# Side-chain substitutions in a minibinder against an Hsp20/alpha crystallin family protein

A binding site made of β-strands and loops poses a mixed chemical problem. Backbone groups need hydrogen-bond partners, nonpolar side chains favor burial, and the charged residues among them must be either paired or left in water. The site considered here belonged to an Hsp20/alpha crystallin family protein from unclassified candidate division Zixibacteria, and the binder was a 63-residue miniprotein. No binder was made or assayed, and all structures and binding effects are computed.

Target sequence: MNMKDKKRRNQMYLEFYSQVYAPPVEIEESKNGYRISMELPGSLRDDIKVWAEQGILTITGEKKAPFSDSEEEKGSRLMAERVFGKFSRSFQLPEDADTSRIEANFDNGILTVEIPKSEKAKPKDIRIN

Starting binder sequence: SKEKILKIAEKIFKIKRKRNKKEFEEAKKKGLNPIVEVEIYPLERDKKGKLVAVSPGTVKMYF

The predicted pose of the binder on its target:
């Protein structure tokens, strides 16, 4: 296997693969802006970070496993279908997204990020004097 | 198109490198090759101006 040596250092390549933890996302557009919804059930708000830079929205964090490595607290896992770990998803926003006015809310395990469209992209009423 | 996707990925890579500077420097001290995985969700407008999503891509960049 030469997959790790297939690319030279500091080179980029595009590939499609399954992610270990990739929270489901929905992106919506309306007249007034964009809304990104991410399902993060069982996550803590303090373990989630959202920021925008250079037109890129990034949502990152970690969904921590609920059990300890301590023998005193260690249980027996009889079924393990939940996914845990770090996640990081980044989205190139359309040019009319106003990243200076992003609002984020985390409620019921859903992170909602709302990004208004810029004022110059909206119709303007022209005043008649 | 692959060129536009790669430009977006390069921008995201620079952002993540800057924001994770400590982690990148620590990995280099250990002799590891830091890998940045970037999921790209391209949004494009069709002929009618409607914003549509295309299939996501993942880009890996090795140091």
């Amino acid at each position: 296997m030469n997959m790790k040596d297939k690319k030279r250092r500091n080179q980029m390549y595009l590939e499609f693969y399954s992610q270990v933890y990739a929270p489901p996302v929905e992106i919506e557009e309306s007249k007034n802006g964009y809304r990104i919804s991410m399902e993060l059930p069982g996550s803590l708000r303090d373990d989630i970070k959202v920021w925008a830079e250079q037109g890129i929205l990034t949502i990152t964090g970690e969904k921590k496993a609920p059990f300890s490595d301590s023998e005193e607290e260690k249980g027996s896992r009889l079924m393990a279908e939940r996914v845990f770990g770090k996640f990081s998803r980044s989205f190139q926003l359309p040019e009319d997204a106003d990243t200076s006015r992003i609002e984020a809310n985390f409620d019921n395990g859903i992170l909602t990020v709302e990004i208004p469209k810029s004022e110059k992209a909206k119709p303007k009423d022209i005043r008649i004097n | 198109s692959k060129e536009k996707i790669l430009k977006i990925a390069e921008k995201i890579f620079k952002i993540k490198r800057k924001r994770n500077k400590k982690e990148f420097e620590e990995a280099k001290k250990k002799g590891l090759n830091p890998i940045v995985e970037v999921e790209i969700y391209p949004l494009e407008r069709d002929k009618k101006g409607k914003l549509v999503a295309v299939s996501p891509g993942t880009v890996k960049m090795y140091f």

In the starting model, the binder's helix lay against target M12, W51, E53 and I56. Its first strand ran past target R89 and F91, its second met target E29 and Y34, and its third paired with the target's N-terminal segment. Each step altered the working design, meaning the best binder so far, and was compared with it.

## Step 1: F63Y

F63Y added a hydroxyl to the binder's terminal loop residue, which had only grazed target R9 and N10. Relative to the working design, the predicted interaction was neither stronger nor weaker. The tyrosine merely brushed target N10, apparently too peripheral to matter, and was not kept.

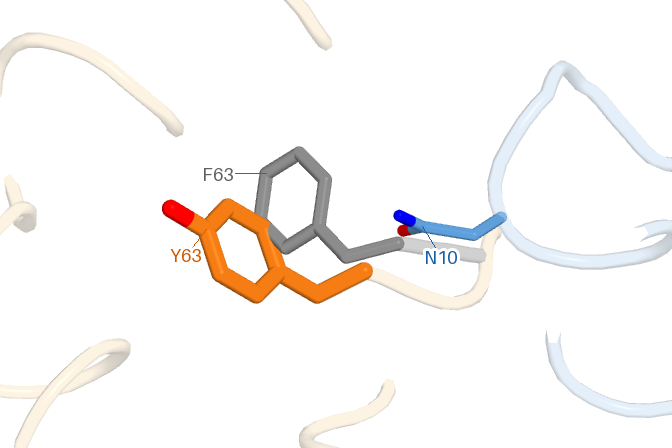
F63Y beside target N10, with the old side chain in gray, the new one in orange and target residues in blue. These views use one predicted model apiece and draw its polar contacts as dashes; the text counts only contacts that most of the models share.

## Step 2: P56M

The binder was altered by P56M, at a loop proline in marginal contact with target F16. Its predicted grip loosened, and the variant could not be placed reliably on the target. So faint an original contact did not explain the loss. Proline was retained.

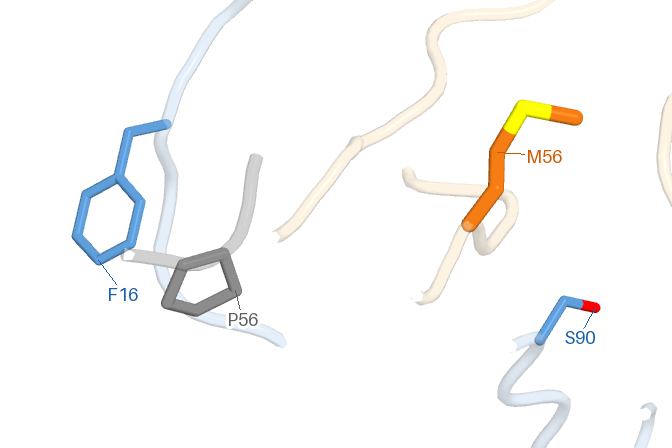
P56M, overlaid on the earlier design's pose, with target F16 and S90.

## Step 3: N20Y/V38D

N20Y in the helix and V38D in the first strand replaced two residues that had no stable target contact. The computed effect on binding was favorable, and the pair entered the working design. Binder D38 hydrogen-bonded to target S88 and S90, while Y20 skimmed target W51 and T60. Several other helix contacts shifted. A carboxylate suits serine hydroxyls, but this step alone could not divide the credit.

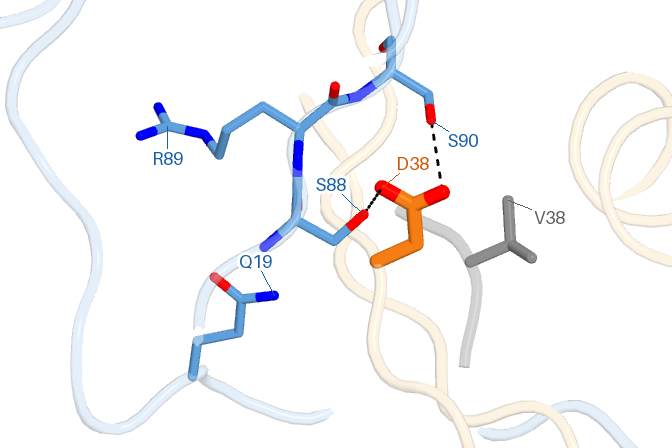
V38D with target Q19, S88, R89 and S90.

## Step 4: L43F/M61Q

L43F enlarged a first-strand leucine that rested against target I27, F91 and P94 and shared a backbone hydrogen bond with target Q92. M61Q changed a third-strand residue that scarcely reached target Y13. Under these substitutions, predicted affinity went down, and both were discarded. The phenylalanine contacted target I27, L93 and P94 but lost F91 and the backbone bond, and the glutamine made only glancing contacts. The ring may have disturbed strand pairing, although neither substitution was tested alone.

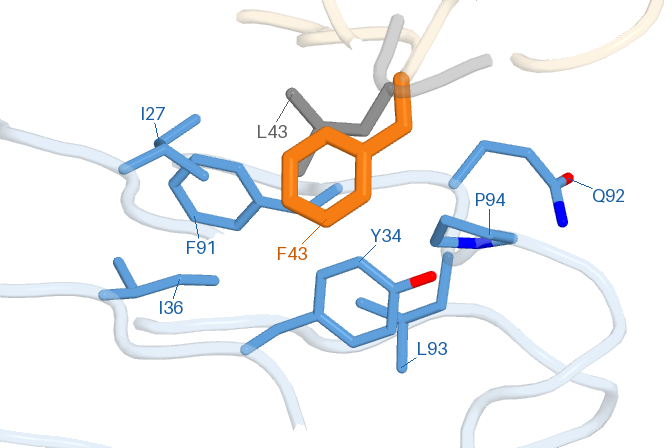
L43F with target I27, Y34, F91, Q92, L93 and P94.

## Step 5: E37L

The next substitution was E37L, at a first-strand glutamate that lay against target Y17 and hydrogen-bonded to it. Predicted binding worsened. Leucine lost Y17 and only brushed target S88, suggesting that the hydrogen bond had been useful. Glutamate stayed.

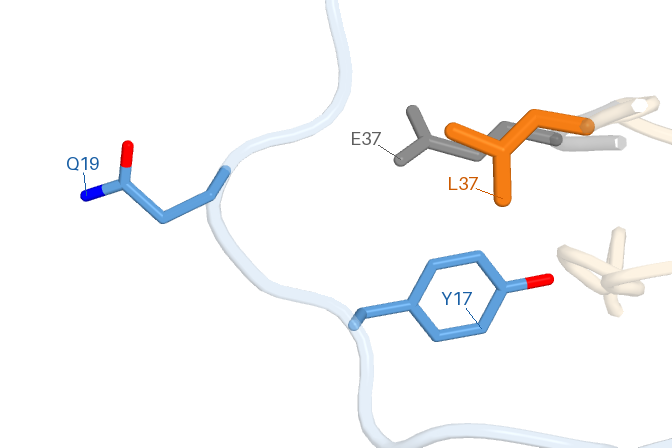
E37L with target Y17 and Q19.

## Step 6: P42L

P42L replaced a first-strand proline that had little contact with target Q92. Compared with the working design, the modelled interaction was stronger, and the substitution was adopted. Leucine settled against target Q92, while binder K11 gained contacts with target Q54 and binder K18 a salt bridge with target E53. Besides offering more surface, leucine restores the backbone NH that proline lacks, which may have suited the strand better.

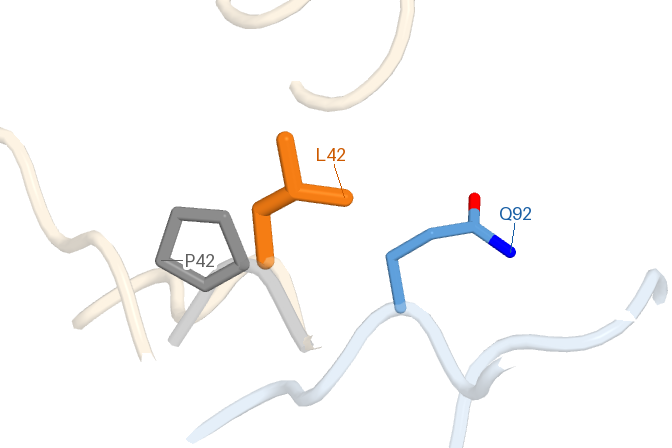
P42L beside target Q92.

## Step 7: R45Q

R45Q removed a charge from the first strand. The arginine had formed a salt bridge with target E29 and a hydrogen bond with target Y34, despite lying near the positive target K117. The binder's predicted hold loosened greatly. Glutamine, shorter and neutral, found no lasting partner, so the arginine's bonds probably outweighed any repulsion from the lysine. It was retained.

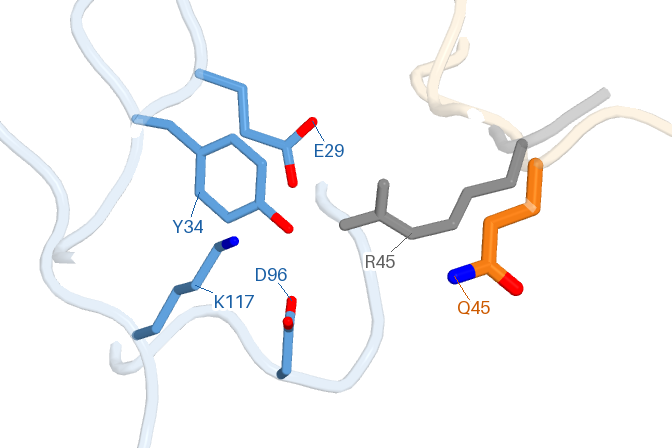
R45Q with target E29, Y34, D96 and K117.

## Step 8: D38A

D38A truncated the first-strand aspartate, which hydrogen-bonded to target S88 and S90 and to the backbone of target R89 and S90. The predicted effect was unfavorable, and aspartate was kept. Alanine still touched target S88, but a methyl group cannot accept hydrogen bonds, the likely cause of the loss.

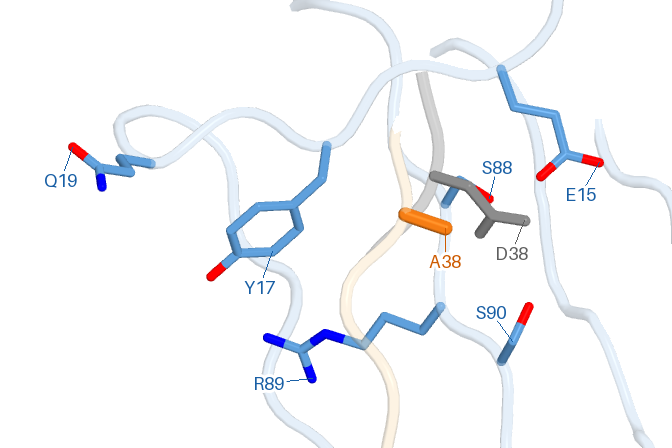
D38A with target Y17, Q19, S88, R89 and S90.

## Step 9: L43Y/T58I

L43Y altered the first-strand leucine lying on target I27 and P94 and backbone-bonded to target Q92. T58I altered a third-strand threonine that contacted target Y17 and Q19 and bonded to the Y17 backbone. Computed affinity fell steeply, and the pair was rejected. The tyrosine touched more target residues, including F91 and L93, yet both positions lost their backbone bonds, and binder R45 lost its bond to target Y34. Added packing apparently did not compensate, though the two substitutions could not be separated.

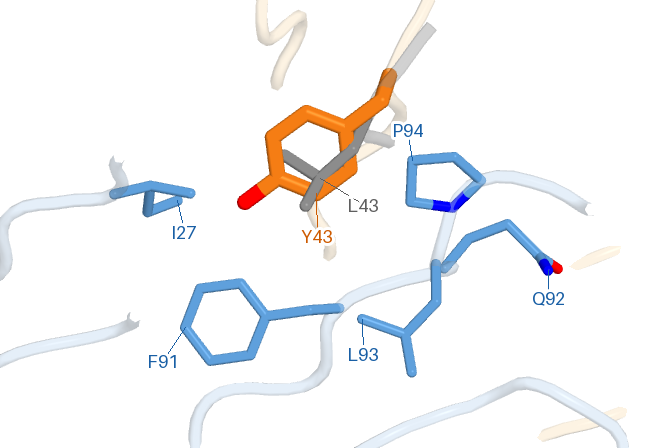
L43Y with target I27, F91, Q92, L93 and P94.

## Step 10: D38V

D38V returned the starting valine to the first strand, in place of the aspartate bonded to target S88, R89 and S90. Predicted binding became much worse, with no dependable binding arrangement, and aspartate remained. Like alanine, valine cannot make side-chain hydrogen bonds. This single reversal suggested that V38D had contributed to the gain in step 3.

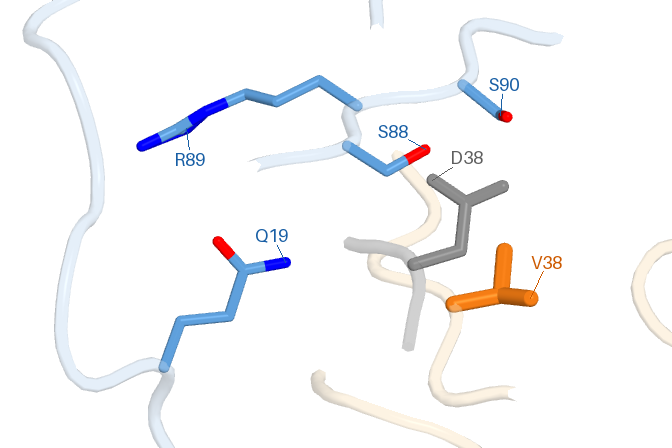
D38V, overlaid on the earlier design's pose, with target Q19, S88, R89 and S90.

## Step 11: E37Y/L43W

E37Y/L43W put two aromatic residues into the first strand, replacing the glutamate bonded to target Y17 and the leucine on target I27 and P94. The predicted interaction was far weaker than that of the working design, which stood unchanged. The tyrosine lay against target Y17 without a hydrogen bond. The tryptophan reached target Y34, I36 and L93 as well, but the backbone bond to target Q92 disappeared. Either loss could have been responsible.

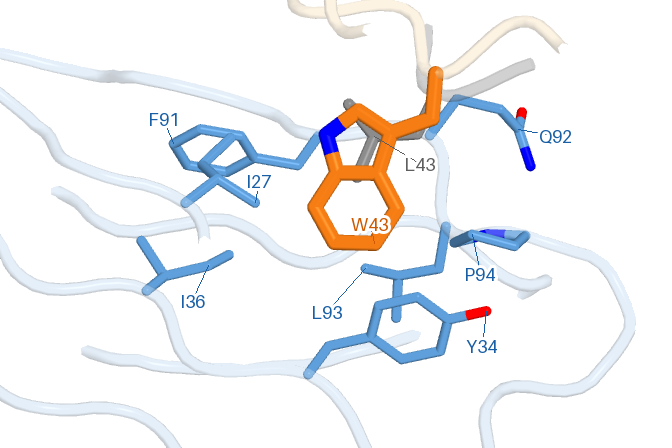
L43W with target I27, Y34, I36, Q92, L93 and P94.

## Step 12: K16L/L43H

The binder next received K16L/L43H. The helix lysine had leaned on target W51 and hydrogen-bonded to target S88, and the strand leucine had contacted target I27, Q92 and P94. The modelled grip loosened sharply, leaving no reliable placement, and neither substitution was kept. A polar imidazole may fit poorly on that nonpolar patch, but the lysine replacement could also have contributed.

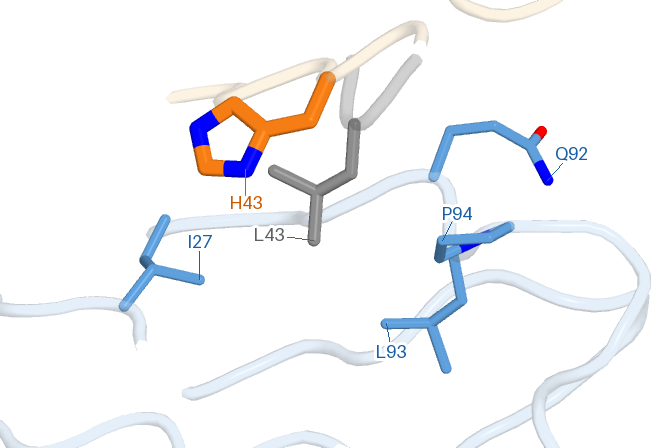
L43H, overlaid on the earlier design's pose, with target I27, Q92, L93 and P94.

## Step 13: K16T

K16T shortened the same helix lysine, the partner of target W51 and S88. Its predicted effect was favorable, and it was carried forward. Threonine made no persistent target contact in this model, and a few contacts elsewhere lapsed, including that of binder L42 with target Q92. The contacts did not account for the gain, although the lysine was evidently dispensable.

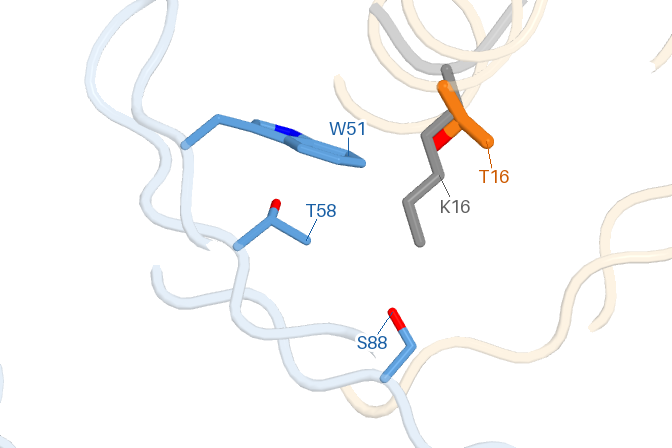
K16T with target W51, T58 and S88.

## Step 14: L51A

L51A trimmed a second-strand leucine that covered target E29 and Y34. Under this substitution, expected affinity held steady. Alanine kept the contact with E29 and lost Y34, implying that the extra nonpolar surface contributed little. The working design kept leucine.

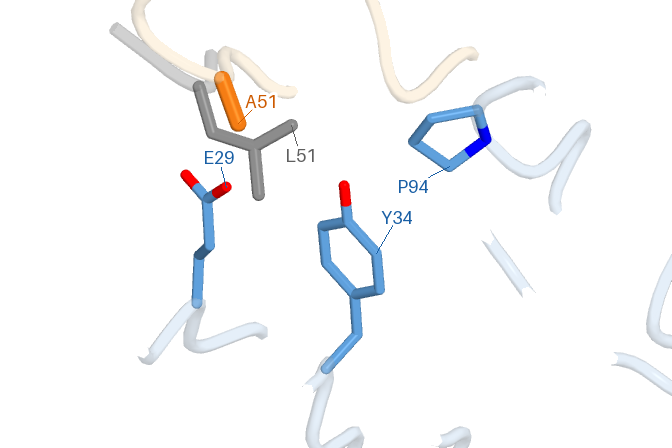
L51A with target E29, Y34 and P94.

## Step 15: R45W

The substitution examined next was R45W, at the first-strand arginine bonded to target E29 and Y34. Predicted binding worsened markedly, and arginine stayed. Tryptophan lay against target Y34 and P94 but could not replace the salt bridge, and binder Y41 and L43 lost their backbone bonds to target Q92. Together with R45Q, this pointed to a need for positive charge and polar bonding here.

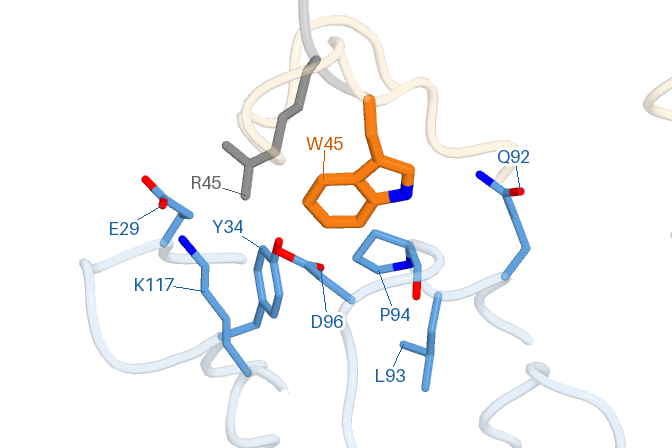
R45W with target E29, Y34, Q92, P94, D96 and K117.

## Step 16: R19H/A53V

R19H changed a helix arginine that lay on target W51 and formed a salt bridge with target E53. A53V enlarged a second-strand alanine that hardly reached target I27. The predicted interaction became stronger, and both joined the working design. Histidine kept the W51 contact and hydrogen-bonded to E53, while valine packed against I27. Binder I15 also met target W51, and binder Y20 engaged target K49 and T60. Closer packing at either site may have helped, but the contributions were not isolated.

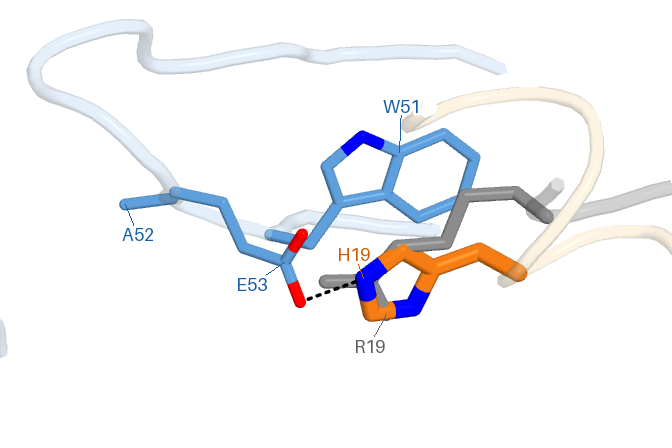
R19H with target W51, A52 and E53.

## Step 17: P56L

P56L revisited the loop proline at the fringe of target F16. The binder's predicted grip stayed as it was, and the substitution was not adopted. Leucine made equally faint contact. The earlier loss with methionine was therefore unlikely to reflect a strict need for proline, although the surrounding design had since changed.

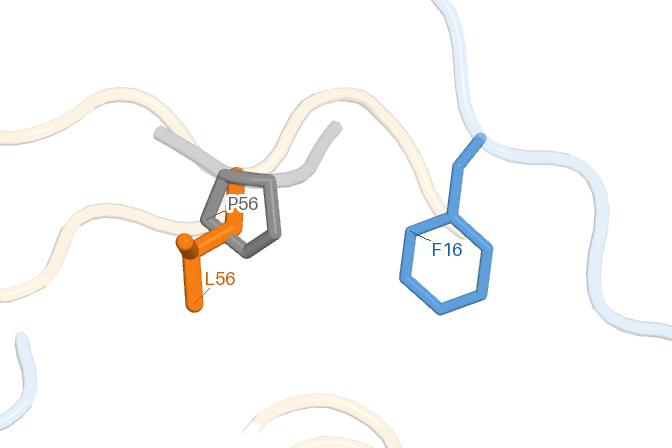
P56L beside target F16.

## Step 18: E37D

E37D shortened the first-strand glutamate bonded to target Y17 by one methylene. The computed effect was neutral, and glutamate remained. Aspartate preserved the hydrogen bond, although the third strand lost several backbone bonds to the target and gained another. Set beside E37L, this suggested that the carboxylate mattered more than side-chain length.

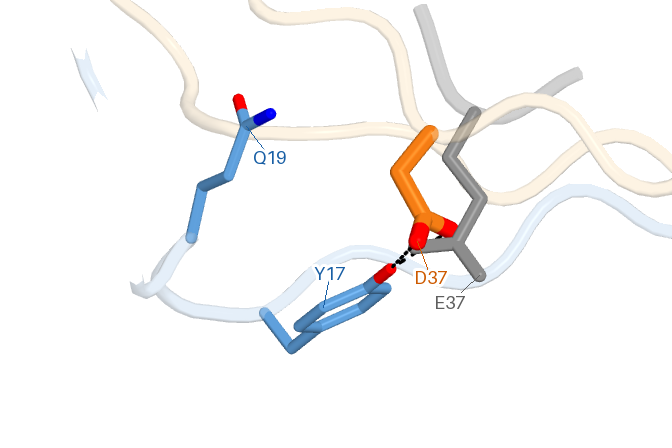
E37D with target Y17 and Q19.

## Step 19: L6K/I12V

L6K/I12V changed two helix residues, a leucine that grazed target M12 and an isoleucine seated on target I56 and S90. Predicted affinity was essentially unchanged, and the pair was not kept. Lysine remained peripheral and valine preserved both contacts, which probably explained the tolerance.

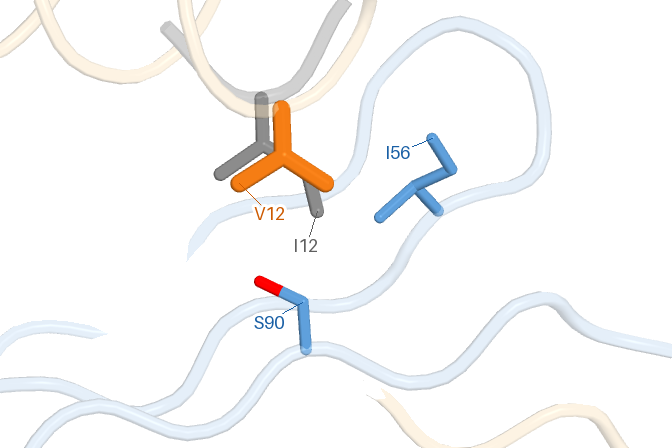
I12V with target I56 and S90.

## The resulting design

The best design was the one formed in step 16, carrying K16T/R19H/N20Y/V38D/P42L/A53V. It was predicted to bind far better than the starting binder, with a confidently modelled interface.

Final binder sequence: SKEKILKIAEKIFKITRKHYKKEFEEAKKKGLNPIVEDEIYLLERDKKGKLVVVSPGTVKMYF

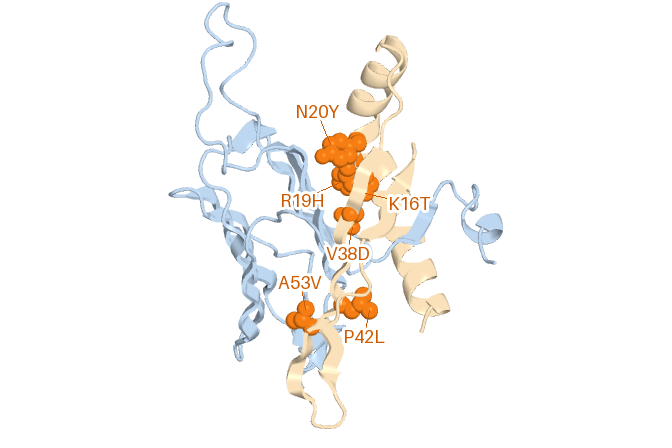
The final complex, with the target in pale blue, the binder in pale orange and side chains that differ from the start as orange spheres.

## What this target asks of a binder

The predictions favored a first strand paired with the target backbone from S88 to Q92 and anchored by polar side chains. The clearest preferences were for aspartate at binder position 38, facing target S88 and S90, and arginine at 45, facing target E29, Y34 and D96. Position 37 favored either carboxylate for target Y17, and position 42 favored leucine over proline. Leucine also remained the choice at 43, against target I27 and P94. Every ring placed there accompanied a predicted loss, though always alongside a second substitution.

In the helix, threonine was preferred to lysine at binder position 16. The best model placed H19 and Y20 around target W51 and, on the second strand, V53 against target I27, although none of these was tested singly. The third strand added backbone pairing along the target's N-terminal segment. Binder positions 6, 12, 51 and 63 tolerated the substitutions tried, while position 56 accepted leucine but fared worse with methionine. Above all, the predictions argued against trading the polar bonds at binder positions 37, 38 and 45 for nonpolar surface, or adding bulk at the expense of backbone pairing.